# Refining a nanobody against a CENP-V/GFA domain protein

The starting design is a 121-residue nanobody that rests all three CDR loops and part of its framework against a CENP-V/GFA domain-containing protein from leotiomyceta.

Target sequence: MVDLTRRGICMCQGVVYEVEGKPEKTMACYCKHCKLNAGGAFQIVASFNKEQVKVVSGENLIGTWTLKDTTTGNDKHKRFCTRCGCTLWTVPMMFGGDKFMVRTSLLENGLEDYKPEGEIFTAGRPAYIEAIRGI

Starting nanobody: QVQLVESGGGMVQPGGSLRLSCAASGFTVIDYMMSWVRRAPGKGPEWVSVIYDNTDFTSYADSVEGRFTISRDNAKNTLYLQMNSLKPEDTALYYCARHDDGLYEHYRIYWGQGTQVTVSS

The two are predicted to dock like this:
């Protein structure tokens, strides 16, 4: 049994949002952007359709930074709390803006309830970090 | 040395099918996120499909979803794109790509030389 709705917050708790239902995929990602956003070796991200994600409060605190003008034409929007700097999710435009890459660590019990189903960009895993157990 | 060689392109009538292949050497395909990207005449690159490293997860551009299937054969170290129900707007030079550090061009991407697909009456 899994709740249909899960609460997420930023570090300062000024932004509160909810995700509904199950994500399409949950992955541990070792790409450069994920490492920069995390300040660590990887992020665990869950892909939700935008309709599954609702801001409950703190909309005025949400900023957007856009990585623009890639030679492939694929912008990526980073949504973050302007008060505490916490990254909420990213919106890769290669999916038409319809998928939010949500950080599971911000979701209530998110690291336990949204376990990664796999690892991606593993060429970027630092040599001192072993693969995630059991996946 | 990393090398990607695409094949299987050609001319086909609307509604037809083609299967593109991308033979990889110098690395193991399953260890990397791989994609198909196309360039229509006079346009920049447009991603078509990706298959995630170390998994069977795939994603498709809206314009091709339901018509194209990305896959790999690990024994042959080869990436495939099965293209069904082809339309004139699918006419393009199709490349396979290996993504080392992200899907965005600011990070290393290795490209093949491409294979031409032409869909016309």

Numbering is sequential along each chain and follows no antibody scheme. CDR1 touches target F121, and CDR2 reaches from target K25 and M27 to I120 and T122. CDR3 meets target K32, H33, T70 and K76, while framework W47 leans on target M94.

Every structure, and every verdict on whether binding rises, falls or holds, is computed rather than measured. Each trial makes replacements in the template, the best design so far.

## Trial 1: S59Q

Binder S59, in CDR2, touches target F95. With S59Q introduced, binding is predicted to improve, and the variant becomes the template. Glutamine keeps the same partner. Its longer side chain may cover the ring better, though the contacts show no clear cause.

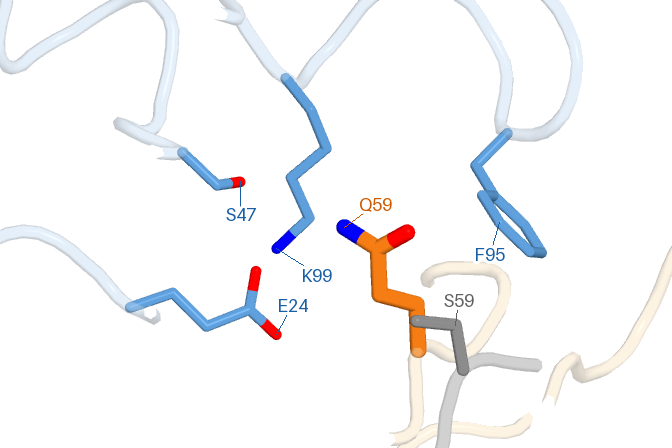
S59Q beside target E24, S47, F95 and K99, with the old side chain gray, the new one orange and target residues blue. Dashes in these pictures mark polar contacts in a single prediction; a bond that most other predictions lack is treated as absent in the text.

## Trial 2: V50Y/T55G

In CDR2, V50 touches target F95 and T55 grazes target E119 and I120. With V50Y/T55G, the nanobody is predicted to bind more loosely, so the template stands.

Y50 adds contact with target M94, but the nanobody moves and its W47 loses that same residue. The larger ring may crowd this patch, or glycine may loosen the loop.

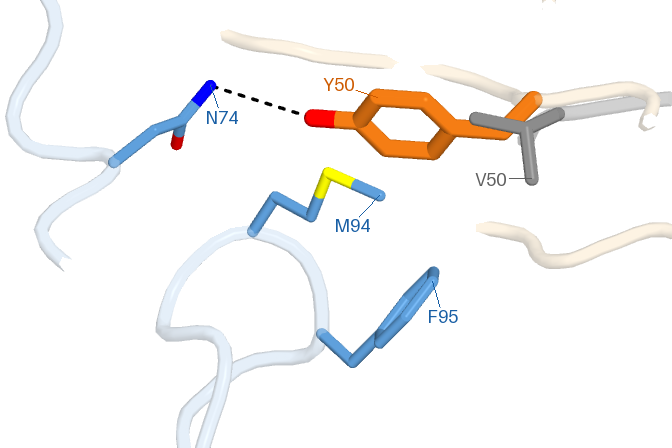
V50Y with target N74, M94 and F95.

## Trial 3: M33V/D53E/F57W

Binder M33 touches target M94 and F121, D53 hydrogen-bonds to the backbone of target F121 and T122, and F57 lies on target strand residues E24, K25 and M27. Predicted binding under M33V/D53E/F57W is improved, and all three replacements enter the template.

In a shifted pose, V33 retains target F121, E53 adds a hydrogen bond to the target T122 side chain, and W57 reaches target I120. Glutamate's reach and tryptophan's broad ring are plausible contributors, but neither is tested alone.

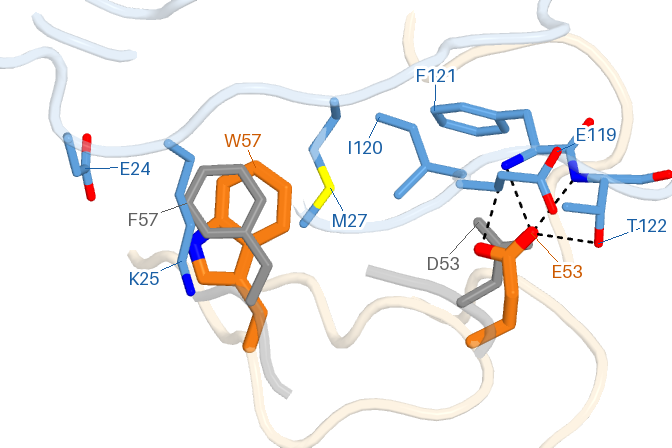
D53E and F57W with target E24, K25, M27 and E119 through T122.

## Trial 4: Y104E/Y107R

In CDR3, Y104 touches target L67, T70, K76 and M94, while Y107 has no lasting partner in this template. Checked in silico, Y104E/Y107R looks like an upgrade and is carried forward.

E104 forms a salt bridge with target K76 and a backbone hydrogen bond with target T71. Binder E105 gains a salt bridge with target K32. These charge pairs may explain the gain, even though R107 brings a positive charge near that same K32.

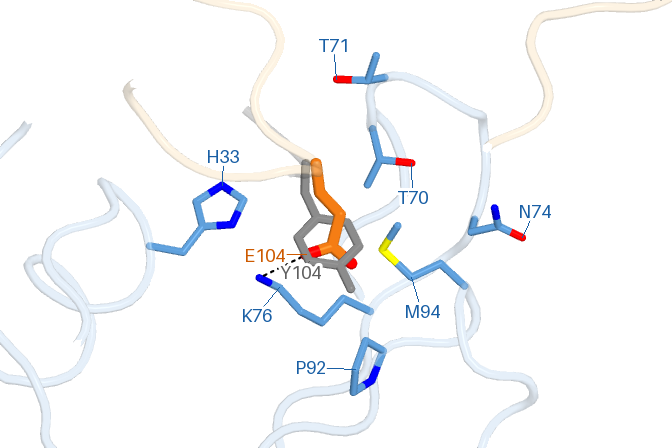
Y104E among target T70, T71, K76 and M94.

## Trial 5: V33I/E53D/Q59S

Binder V33 touches target F121, E53 engages target I120 through T122, and Q59 meets target F95. The V33I/E53D/Q59S variant is predicted to perform far worse than the template and is dropped.

The new residues keep most of those contacts. Elsewhere, binder Y52 loses target F121, and W57 loses a hydrogen bond to target E24. Shorter side chains at 53 and 59 may unsettle CDR2, though the bulkier I33 could also be responsible.

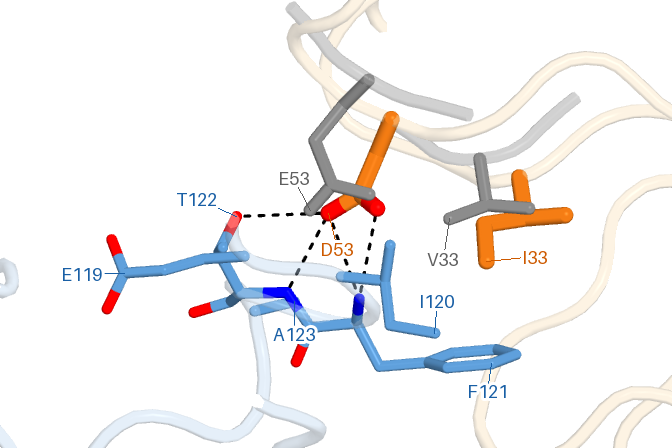
E53D and V33I with target E119 through A123.

## Trial 6: W57V/L103Y/E105R

Binder W57 contacts target E24, K25 and M27, L103 sits against target M94 and F121, and E105 engages target K32 and H33. If W57V/L103Y/E105R is introduced, binding is expected to weaken sharply, so the template is kept.

The nanobody moves. V57 still touches target K25 and M27, but Y103 turns toward target K35 and G124, and R105 finds no stable partner. Lost hydrophobic contact and a reversed charge near target K32 are both likely costs.

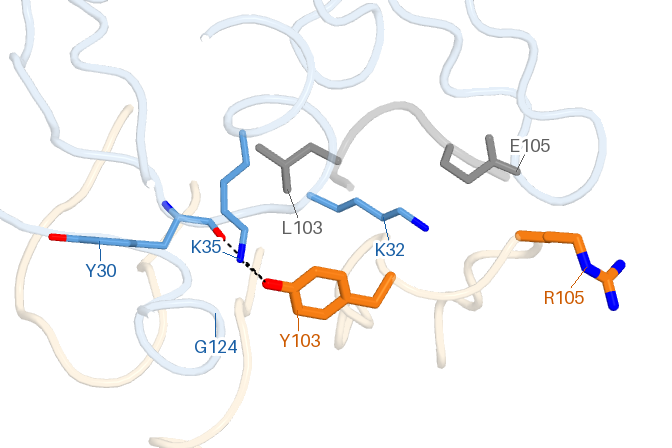
L103Y and E105R near target Y30, K32, K35 and G124, with the old binder overlaid on the new pose.

## Trial 7: T55V

Binder T55 only brushes target M27. With T55V, the nanobody is predicted to bind much like the template, which stays in place. Valine settles against that methionine, and the backbone of binder D56 hydrogen-bonds to target K25. These contacts may be too peripheral to matter.

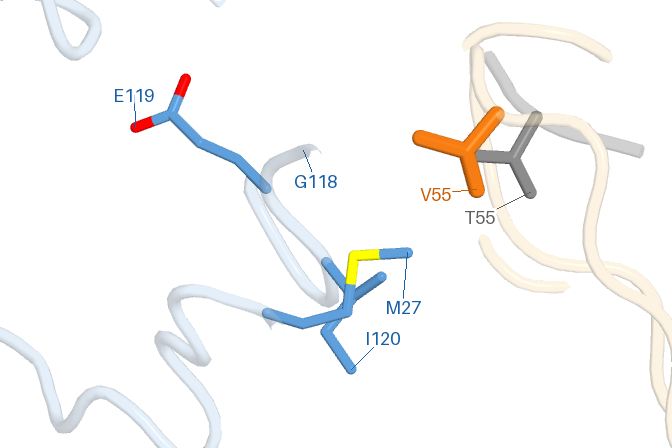
T55V with target M27, G118, E119 and I120.

## Trial 8: L103I

Binder L103 rests on target M94 and F121. Predicted binding under L103I is preserved, and the template retains leucine.

Isoleucine holds both contacts, probably because it is similar in size and equally nonpolar. Binder E104 trades its salt bridge with target K76 for hydrogen bonds to target T72, which suggests that the bridge is replaceable.

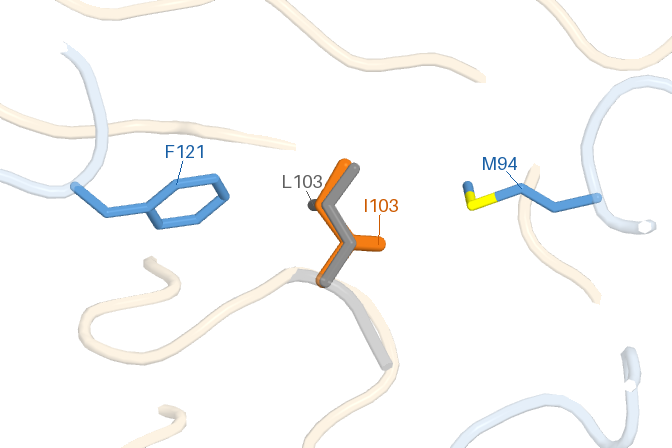
L103I with target M94 and F121.

## Trial 9: Y52N/G102S/L103H

Binder Y52 lies against target I120 and F121, G102 skims target C31 and F121, and L103 meets target M94 and F121. In the computed comparison, Y52N/G102S/L103H looks like a major downgrade and is set aside.

The nanobody adopts a different pose. N52 and S102 make hydrogen bonds, while H103 only grazes target K32 and H33. The new polar contacts apparently cannot replace the hydrophobic cover over target F121.

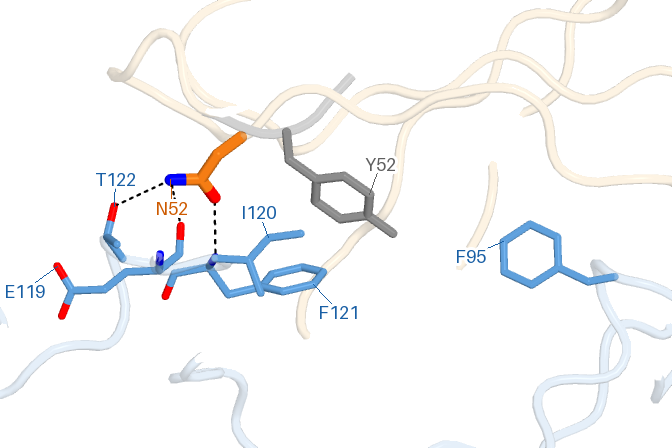
Y52N with target F95 and E119 through T122.

## Trial 10: E105L/R108W

Binder E105 forms a salt bridge with target K32 and a hydrogen bond with target H33, while R108 lightly meets target A123. The E105L/R108W variant is predicted to perform worse than the template and is not kept.

L105 moves to target T72, and W108 makes no lasting contact. Leucine can form neither of glutamate's polar interactions, a likely cost, although the two replacements are not tested separately.

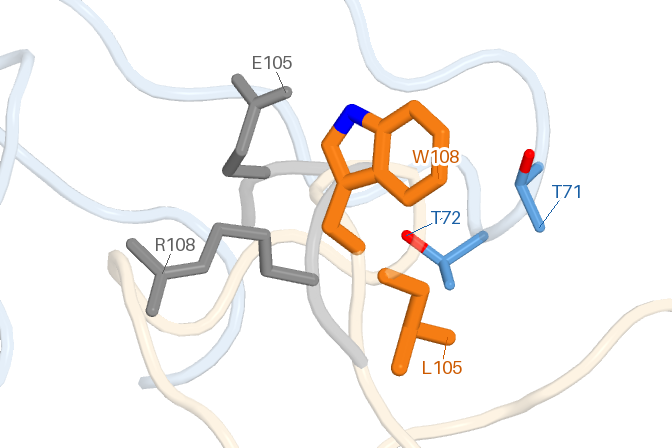
E105L and R108W with target T71 and T72, the old binder overlaid on the new pose.

## Trial 11: W57R

Binder W57 hydrogen-bonds to target E24 and covers target K25 and M27. Introducing W57R is predicted to weaken binding greatly, so tryptophan stays.

Arginine keeps only target M27, and binder Y52 loses target F121. This single replacement shows that position 57 matters in the models. A broad ring probably suits the strand better than a flexible, positive side chain beside target K25.

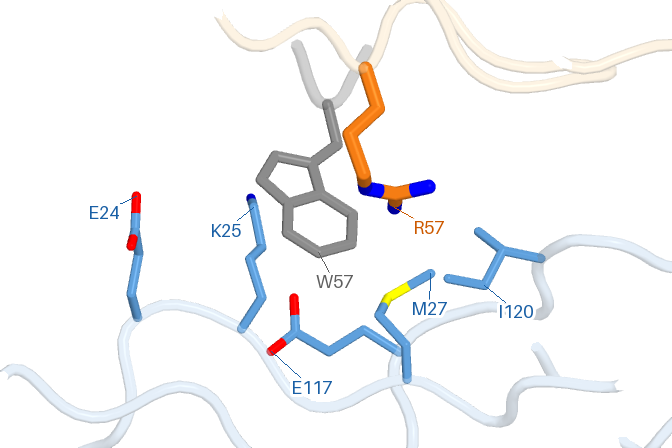
W57R with target E24, K25, M27, E117 and I120.

## Trial 12: Y52V/G102F

Binder Y52 contacts target I120 and F121, and G102 makes glancing contact with target C31 and F121. With Y52V/G102F, modelled binding is far looser, and the template is unchanged.

F102 reaches target C31, K76, P92, M94 and F121. However, V52 lacks the contact with target F121, and binder D101 loses its backbone hydrogen bond to target K32. The added bulk may distort CDR3, or removing the tyrosine may cost more than phenylalanine returns.

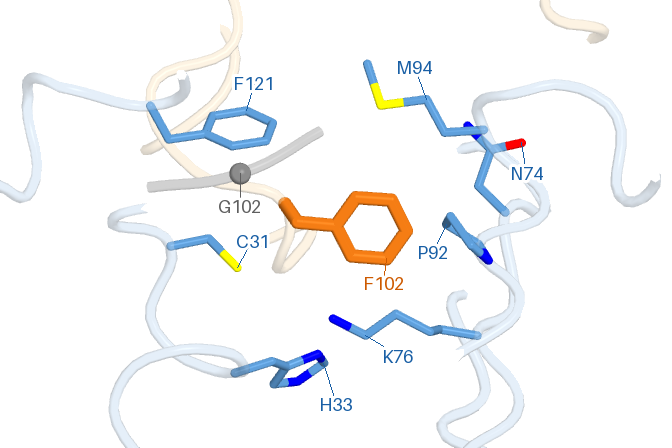
G102F among target C31, K76, P92, M94 and F121.

## Trial 13: E53D/Q59S/E104Y

Binder E53 hydrogen-bonds to target F121 and T122, Q59 touches target F95, and E104 pairs with target K76. Under E53D/Q59S/E104Y, which restores three starting residues, predicted binding is impaired and the template holds.

Y104 spreads onto target L67, D69 and D75 but cannot form the salt bridge. As in trial 5, binder W57 loses its hydrogen bond to target E24, so the shared E53D/Q59S pair may account for some of the decline.

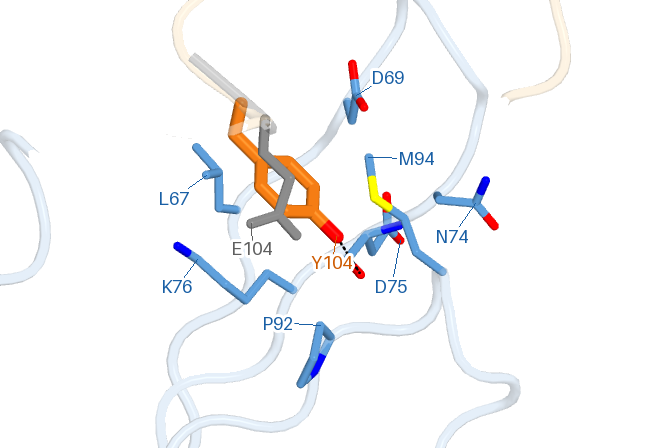
E104Y with target L67, D69, D75, K76 and M94.

## Trial 14: G102N/L103V/E105N

In CDR3, G102 brushes target C31 and F121, L103 covers target M94 and F121, and E105 holds target K32 and H33. Assessed computationally, G102N/L103V/E105N looks like a large downgrade and is discarded.

N102 fits against target C31 and F121, but V103 relocates to target K32 and H33, and N105 only skims target T70 and T71. The loop probably suffers from giving up both a hydrophobic anchor and a charge pair.

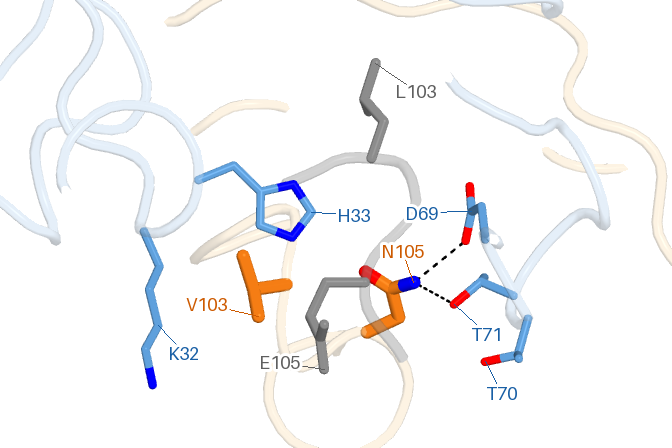
L103V and E105N with target K32, H33 and D69 through T71, the old binder overlaid on the new pose.

## Trial 15: W57D/D101N

Binder W57 spans target E24, K25 and M27, and D101 shares a backbone hydrogen bond with target K32. The W57D/D101N variant is predicted to perform far worse than the template and is not adopted.

N101 keeps the backbone bond. D57 gains a salt bridge with target K25 but gives up the ring's other contacts. Given trial 11, losing tryptophan is the likelier cause, though D101N may contribute.

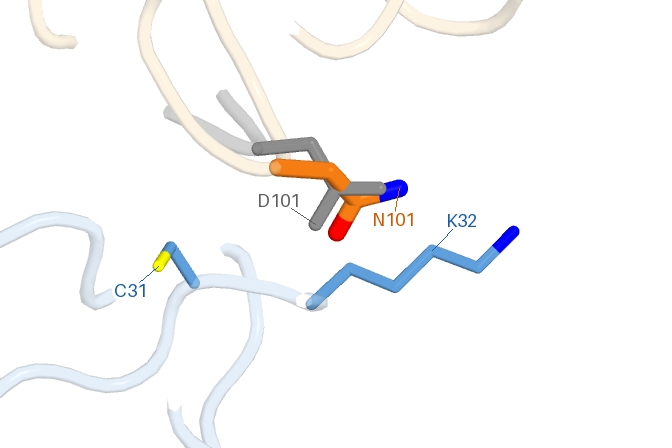
D101N with target C31 and K32.

## The final design

The best design is the template from trial 4, carrying M33V/D53E/F57W/S59Q/Y104E/Y107R. It is predicted to bind far better than the start, and its interface is modelled with confidence.

Final nanobody: QVQLVESGGGMVQPGGSLRLSCAASGFTVIDYVMSWVRRAPGKGPEWVSVIYENTDWTQYADSVEGRFTISRDNAKNTLYLQMNSLKPEDTALYYCARHDDGLEEHRRIYWGQGTQVTVSS

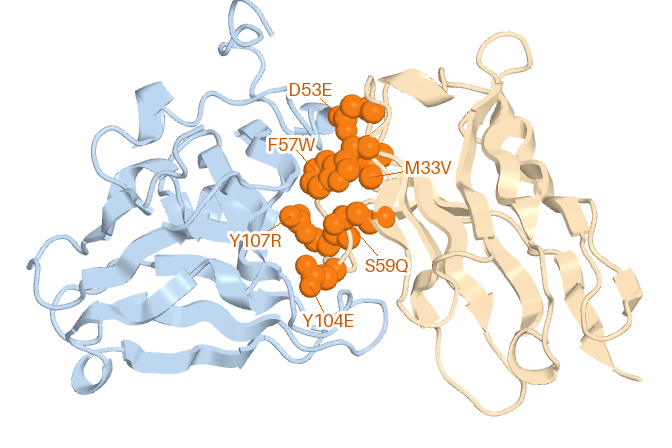
The final complex, with the target pale blue, the binder pale orange and side chains that differ from the start as orange spheres.

## What this target wants from a binder

The predictions favor nonpolar cover over target M94, F95, I120 and F121, supplied by binder V33, W47, Y52 and L103. Isoleucine serves about as well at 103, whereas every variant that moves this position off the patch fares far worse, always alongside other replacements.

In CDR2, the clearest single-position preferences are tryptophan over arginine at 57, against target E24, K25 and M27, and glutamine over serine at 59, against target F95. Glutamate at 53, hydrogen-bonding to target F121 and T122, has support only from combined replacements. Position 55 accepts threonine or valine.

In CDR3, the models favor glutamates at 104 and 105, facing target K76 and K32, although the K76 bridge appears exchangeable. They also favor keeping glycine at 102 and the backbone bond from binder D101 to target K32. All of these rest on combined replacements.

The predictions argue against removing the aromatic rings at binder 52 and 57, removing the negative charge at 105, and possibly adding bulk at 50 or 102. New contacts seldom pay in these models when established ones are displaced.